Client: The target is a PqqD family protein from Sphingomonadales: MKQIANDRKITKSGNHVETLVDDEIVLMHIDSGKFFSLSETSRRMWELLGEHDTLPSLVDAMAAEYEVKRGQCEAELTSVLLDLQERTLVTVS

The starting binder is a nanobody, numbered sequentially along its chain: QVQLVESGGGLVQPGRSLRLSCAASGYIEIMNSKAWYRQAPGKQRELVASIASFGSPKYADSVKGRFTISRDNGKNTVYLQMNSLKPEDTAVYYCNVNRGRYWGQGTQVTVSS

Structure prediction before any mutation:
Amino acid sequence: MKQIANDRKITKSGNHVETLVDDEIVLMHIDSGKFFSLSETSRRMWELLGEHDTLPSLVDAMAAEYEVKRGQCEAELTSVLLDLQERTLVTVS
Amino acid sequence: QVQLVESGGGLVQPGRSLRLSCAASGYIEIMNSKAWYRQAPGKQRELVASIASFGSPKYADSVKGRFTISRDNGKNTVYLQMNSLKPEDTAVYYCNVNRGRYWGQGTQVTVSS
Repeated sequence: MKQIANDRKITKSGNHVETLVDDEIVLMHIDSGKFFSLSETSRRMWELLGEHDTLPSLVDAMAAEYEVKRGQCEAELTSVLLDLQERTLVTVS
Repeated sequence: QVQLVESGGGLVQPGRSLRLSCAASGYIEIMNSKAWYRQAPGKQRELVASIASFGSPKYADSVKGRFTISRDNGKNTVYLQMNSLKPEDTAVYYCNVNRGRYWGQGTQVTVSS
């Protein structure tokens, strides 16, 4: 099972252009031209990445805003962040 | 824009299984809520199963223990595994994304003895 070490920095890659369409953030990945839609919880996670650059900090912030057990929040955020890393929308350094 | 296409419906005998798929095209959706609804002739559309961000799957009492909702974010797809099918499960099944914002056209499931 892939994990993200607690001391790694998670940042938006800059390989994208983003815009707001209705209540969704739409990302276009520059190199591939693919579009991604962030709404509901994923939109909020993306907004919080500007302020929280480690997994524990992001988990704390999300768990404070949503009625969710911390362990579940960490597991779901880890999965999403690894997917975004594979798609080169975030970097983990 | 998101377009949803359901597949996997059909005519089956009671006690058999079907697996419904709902493929999304257009934008790749990250971590959005997903649901399956069904509508039998002359009845209102009812929630069958849902899975939200940060939530456990939820099921209608009539399908609990028999149906399982799951998702594959890498394929932008949501599934409904339907086991031990009964005639009362006969309906058009619709997938729904983003709390009612996007709907598929539906797939017919008929369970006939």

How does it sit?

Consultant: It has no reliable placement on the target. All structures and binding effects here come from computation, not measurement. Each step alters the template, our best design so far.

Client: Is predicted binding lower or higher after N98D, in CDR3?

Consultant: Lower. Neither version docks convincingly, so contacts offer no explanation.

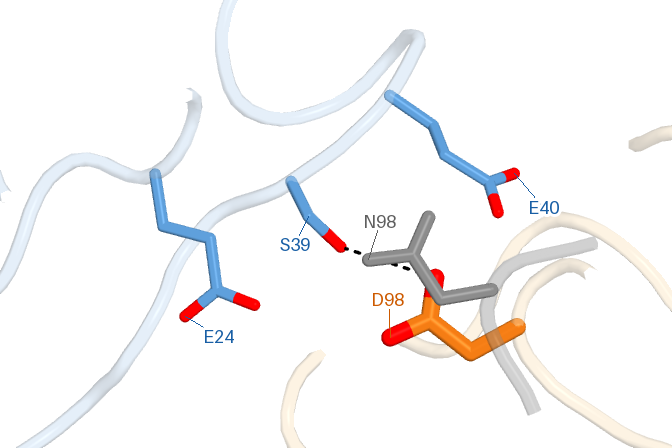
N98D near target Glu24, Ser39 and Glu40, with the old side chain gray, the new orange and the target blue. Here and below, any dashes link polar atoms that lie close in one sampled model; the discussion ignores those that don't recur across predictions.

Client: Claim: N32R/Y102I, in CDR1 and CDR3, binds about as well as the template. True or false?

Consultant: False; it is predicted to bind worse, again without a dependable pose.

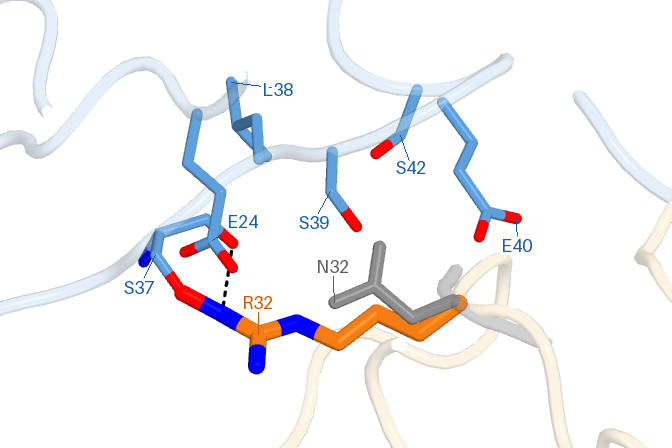
N32R near target Glu24, Ser37, Ser39 and Glu40.

Client: I'm deciding whether to order F54R/G55A, both in CDR2. Better or worse?

Consultant: Worse, as modelled. Its placement is too uncertain to say why.

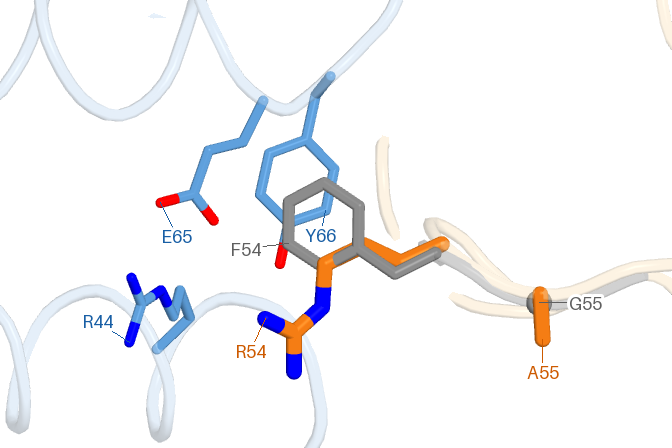
F54R/G55A near target Arg44, Glu65 and Tyr66, with the old binder laid onto the new pose.

Client: With I28P/S53M, in CDR1 and CDR2, is binding tightened or loosened?

Consultant: Loosened, by the look of the prediction. It remains unsettled, and neither swap can be singled out.

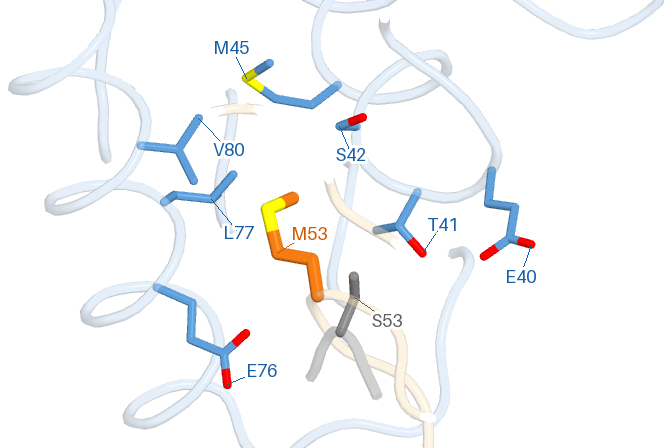
S53M near target Thr41, Ser42 and Glu76.

Client: Does M31K, in CDR1, cost us anything?

Consultant: No, it gains predicted binding and becomes the template. A credible pose emerges: Lys31 forms a salt bridge with target Glu76, packs against Val80 and hydrogen-bonds to Ser42 through its backbone. Lysine probably suits this spot by offering both a greasy stem and a charged tip.

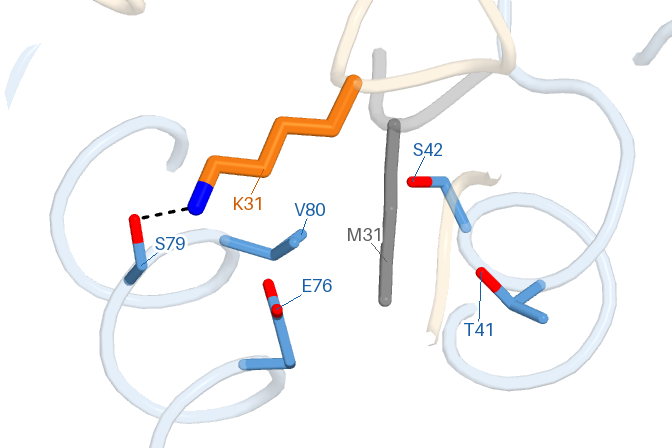
M31K near target Ser42, Glu76 and Val80.

Client: Binder Tyr27 now rests on target Val26, Phe35 and Ser37, and binder Asn98 hydrogen-bonds to target Glu24. Should Y27K/N98S bind worse?

Consultant: Yes, far worse in the prediction, and the pose becomes unreliable. Lysine may fit that largely nonpolar patch poorly, but the shorter serine could also contribute.

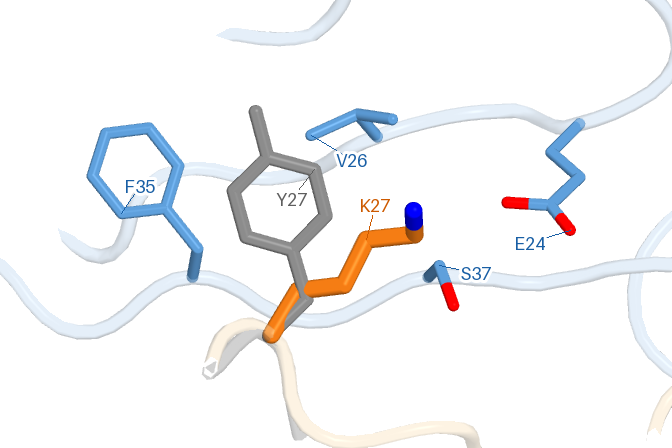
Y27K near target Val26, Phe35 and Ser37.

Client: Binder Phe54 nestles among target Thr41, Met62, Tyr66, Val68, Cys73, Glu76 and Leu77. Binder Arg99 makes a salt bridge with target Glu40. Is binding lower or higher after F54H/R99Y?

Consultant: Much lower, as computed, with no trustworthy pose. Histidine may be too polar for that pocket, though the charge pair is removed too.

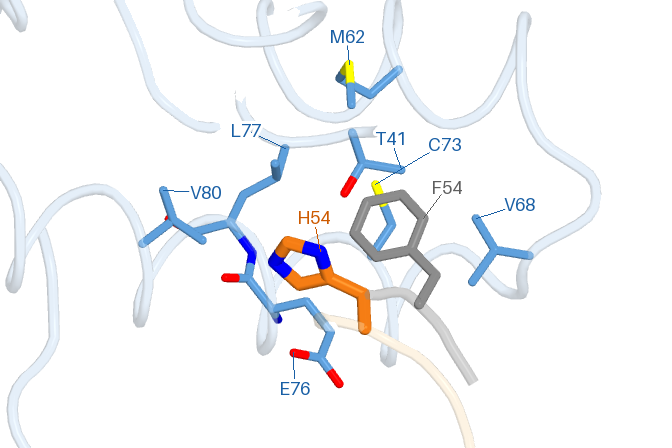
F54H near target Met62, Val68 and Leu77, with the variant laid onto the earlier pose.

Client: Binder Ser33 hydrogen-bonds to target Glu40 through side chain and backbone, while binder Ser56 grazes target Gln72. Claim: S33H/S56M binds about like the template.

Consultant: False; it is predicted to bind far worse and no longer docks clearly. I suspect position 33, which has more contact to lose.

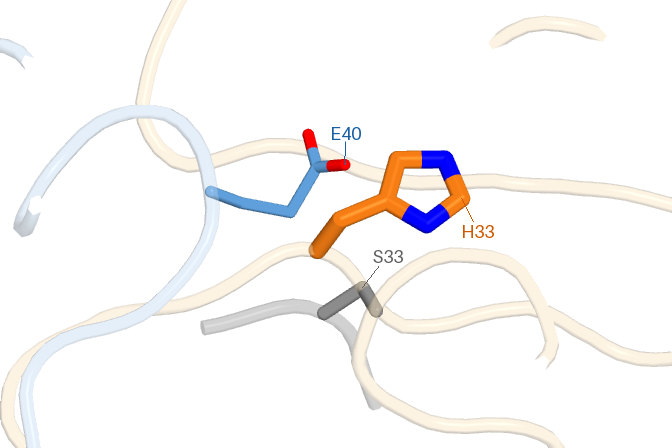
S33H near target Glu40.

Client: Would S33I alone, at that same Glu40 contact, be a better or worse order?

Consultant: Far worse, by prediction, and the placement is lost. Isoleucine has no hydroxyl and, like histidine, is bulkier, so this spot probably needs a small hydrogen-bond donor.

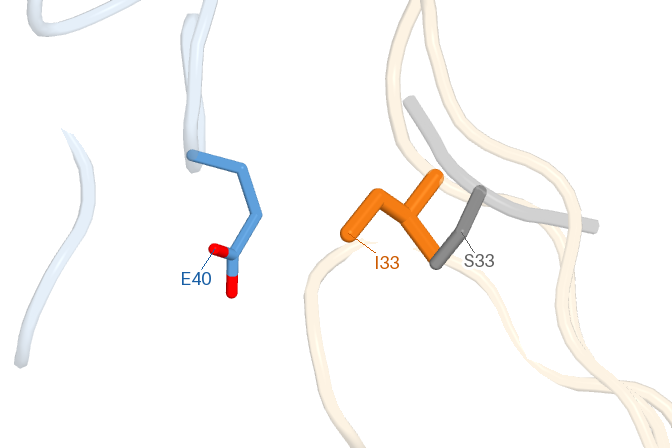
S33I near target Glu40.

Client: K31M/F54L changes the binder's lysine beside target Glu76 and Val80, and its ring in the pocket. Tightened or loosened?

Consultant: Greatly loosened, the prediction suggests, with no firm pose. Leucine may underfill the pocket, but Met31 already lacked a pose in the starting design.

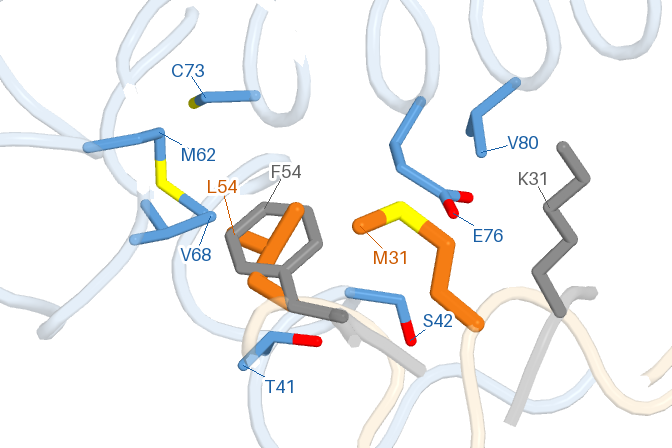
K31M/F54L near target Met62, Val68, Glu76 and Val80.

Client: Does F54R alone, in that pocket, cost us anything?

Consultant: Yes, much predicted binding is lost, along with the pose. This isolates position 54. The mostly hydrophobic pocket seems to want a nonpolar ring, consistent with the histidine and leucine variants.

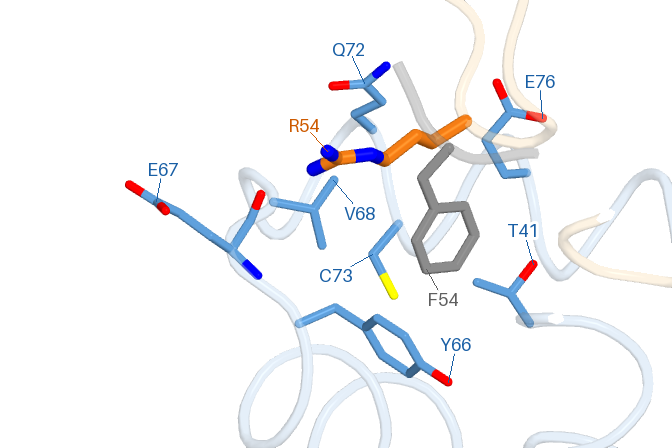
F54R near target Tyr66, Val68 and Cys73, with the variant laid onto the earlier pose.

Client: Binder Ser53 touches and hydrogen-bonds to target Thr41; binder Gly55 just brushes target Gln72 and Glu76. Should S53M/G55R bind worse?

Consultant: No, it is expected to bind better, and it becomes the template. Met53 lies against target Thr41 and Glu76, while Arg55 makes little contact. Binder Asn32 gains hydrogen bonds to target Ser37 and Ser39, and Phe54's backbone gains one to Glu76, although Lys31 loses its salt bridge. The loops may be seated better, but neither swap earns sole credit.

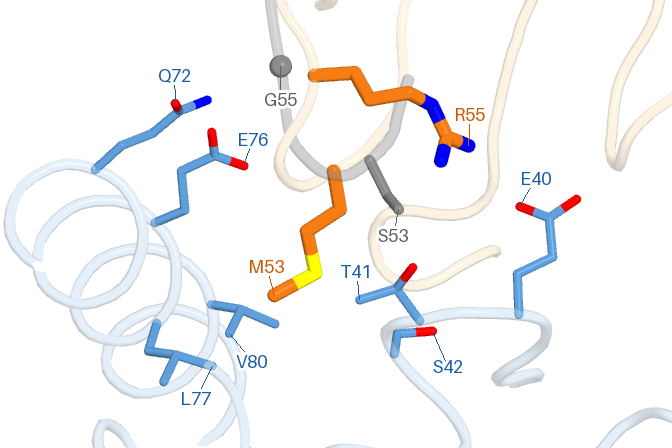
S53M/G55R near target Thr41, Gln72 and Glu76.

Client: Binder Glu29 hardly reaches target Ser37. Is binding lower or higher after E29L?

Consultant: Higher, as modelled, so we carry it forward. Leu29 makes equally little contact. Binder Ile28 gains packing on target Lys34, while hydrogen bonds from binder Asn32 to target Ser39 and from Asn98 to Glu24 disappear. Shedding a negative charge near an acidic target may help; the contacts don't settle it.

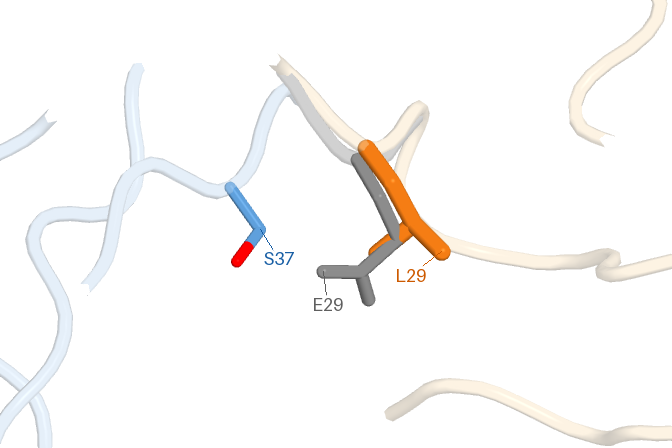
E29L near target Ser37.

Client: Binder Arg99 leans on target Glu40 and pairs with its charge. Claim: R99K binds about equally.

Consultant: True, in the prediction, and the template stays. Lys99 keeps the packing without the salt bridge, so that bridge appears dispensable.

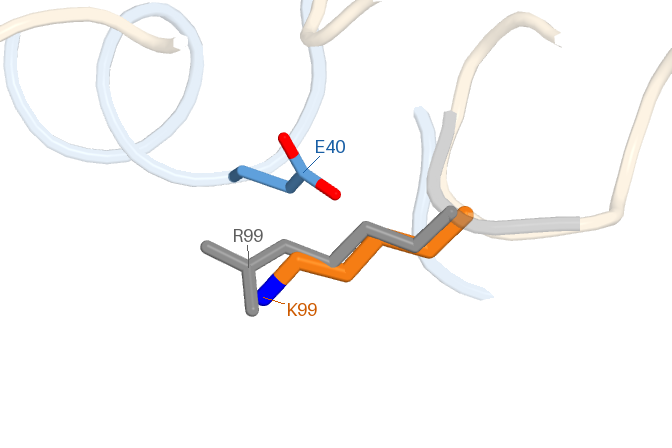
R99K near target Glu40.

Client: Binder Leu29 skims target Ser37, and binder Asn98 now hydrogen-bonds to target Ser39. Would L29F/N98D be a better or worse order?

Consultant: Better; predicted binding improves, making it the template. Phe29 packs against target Ser37. Asp98 keeps the Ser39 bond but sits near the like-charged Glu24. Binder Asn73, in the framework, gains a backbone hydrogen bond to target Arg87, and binder Arg101 trades its salt bridge with target Asp22 for a bond to that residue's backbone. The ring's added packing is a plausible cause, especially as N98D alone scored lower in the unsettled starting design, but it isn't isolated.

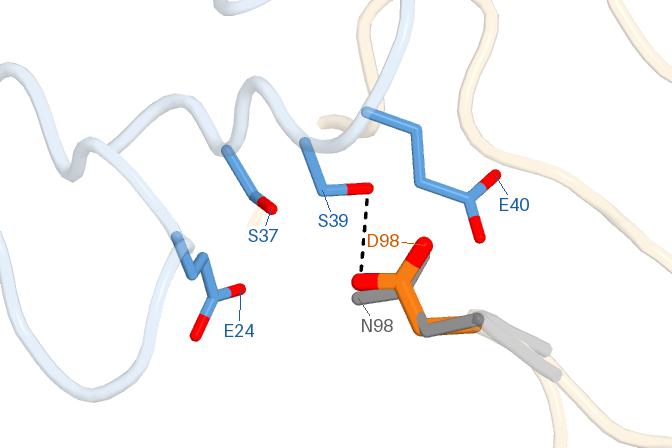
N98D near target Glu24 and Ser39.

Client: Binder Tyr27 still covers target Val26, Phe35 and Ser37. With Y27G, is binding tightened or loosened?

Consultant: Loosened, going by the prediction. Gly27 scarcely meets target Phe35. New contacts from binder Ile28 to target Arg87 and from Lys31 to Ser79 apparently cannot make up for the uncovered patch.

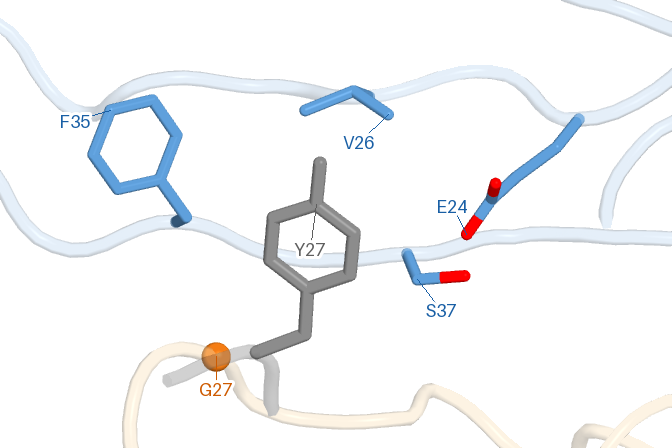
Y27G near target Val26, Phe35 and Ser37.

Client: Does Y27L, on the same patch, cost us anything?

Consultant: No cost; predicted binding holds, and the template keeps tyrosine. Leu27 packs on target Phe35, Phe36 and Ser37. Set beside glycine and lysine, this suggests that hydrophobic bulk matters more than a ring.

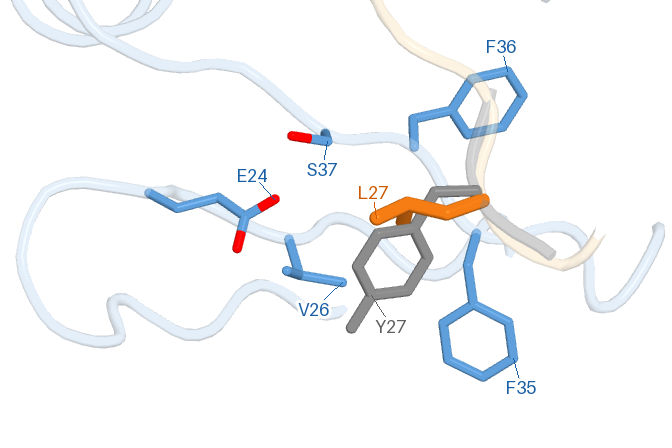
Y27L near target Phe35, Phe36 and Ser37.

Client: Binder Asp98 bonds to target Ser39, close to Glu24, and binder Tyr102 both packs on Glu24 and hydrogen-bonds to it. Should D98N/Y102K bind worse?

Consultant: Yes, far worse, as computed. Asn98 keeps the Ser39 bond, but Lys102 barely reaches target Glu24. Binder Arg101 loses its hold on target Glu24 and the Asp22 backbone, pairing with Asp23 instead. Since earlier templates tolerated Asn98, losing the tyrosine is the likelier cause.

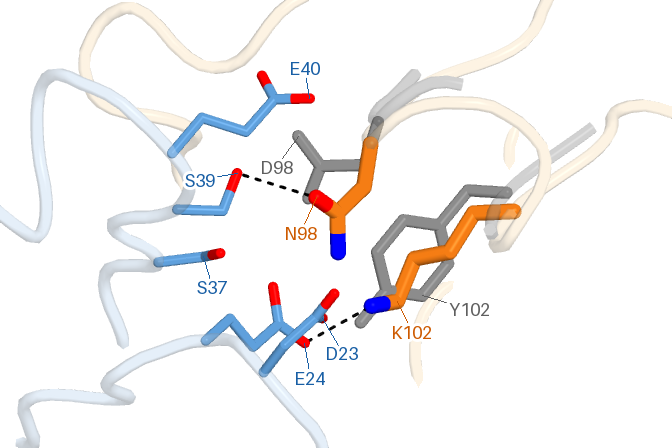
D98N/Y102K near target Asp23, Glu24 and Ser39.

Client: Which design is best overall?

Consultant: The one carrying E29F/M31K/S53M/G55R/N98D. It has a confidently modelled interface and is predicted to bind far better than the start: QVQLVESGGGLVQPGRSLRLSCAASGYIFIKNSKAWYRQAPGKQRELVASIAMFRSPKYADSVKGRFTISRDNGKNTVYLQMNSLKPEDTAVYYCNVDRGRYWGQGTQVTVSS

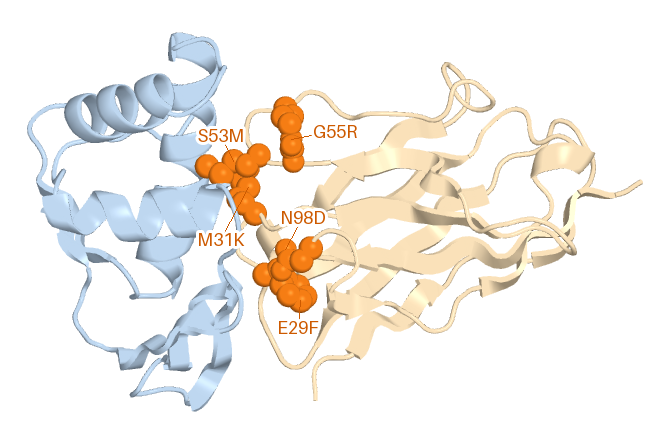
The final complex, with the target pale blue, the binder pale orange and the changed side chains as orange spheres.

Client: So what does this target want?

Consultant: The predictions favor a CDR1 that lies along the target's strand, with binder Ile28 and Ile30 making backbone hydrogen bonds to target Phe35 and Ser37. Around them, they favor hydrophobic bulk at binder position 27, a nonpolar residue at 29, lysine at 31 against target Val80, and a small serine at 33 for target Glu40.

In CDR2, they favor Phe54 in the pocket lined by target Met62, Tyr66, Val68 and Leu77, flanked by Met53 and Arg55, which helped as a pair. In CDR3, either arginine or lysine serves at 99, and Tyr102 seems worth keeping against target Glu24.

Avoid charge in the pocket, bulk at 33 and glycine at 27. An acidic patch on the target is not reason enough to trade a well-packed ring for a positive charge.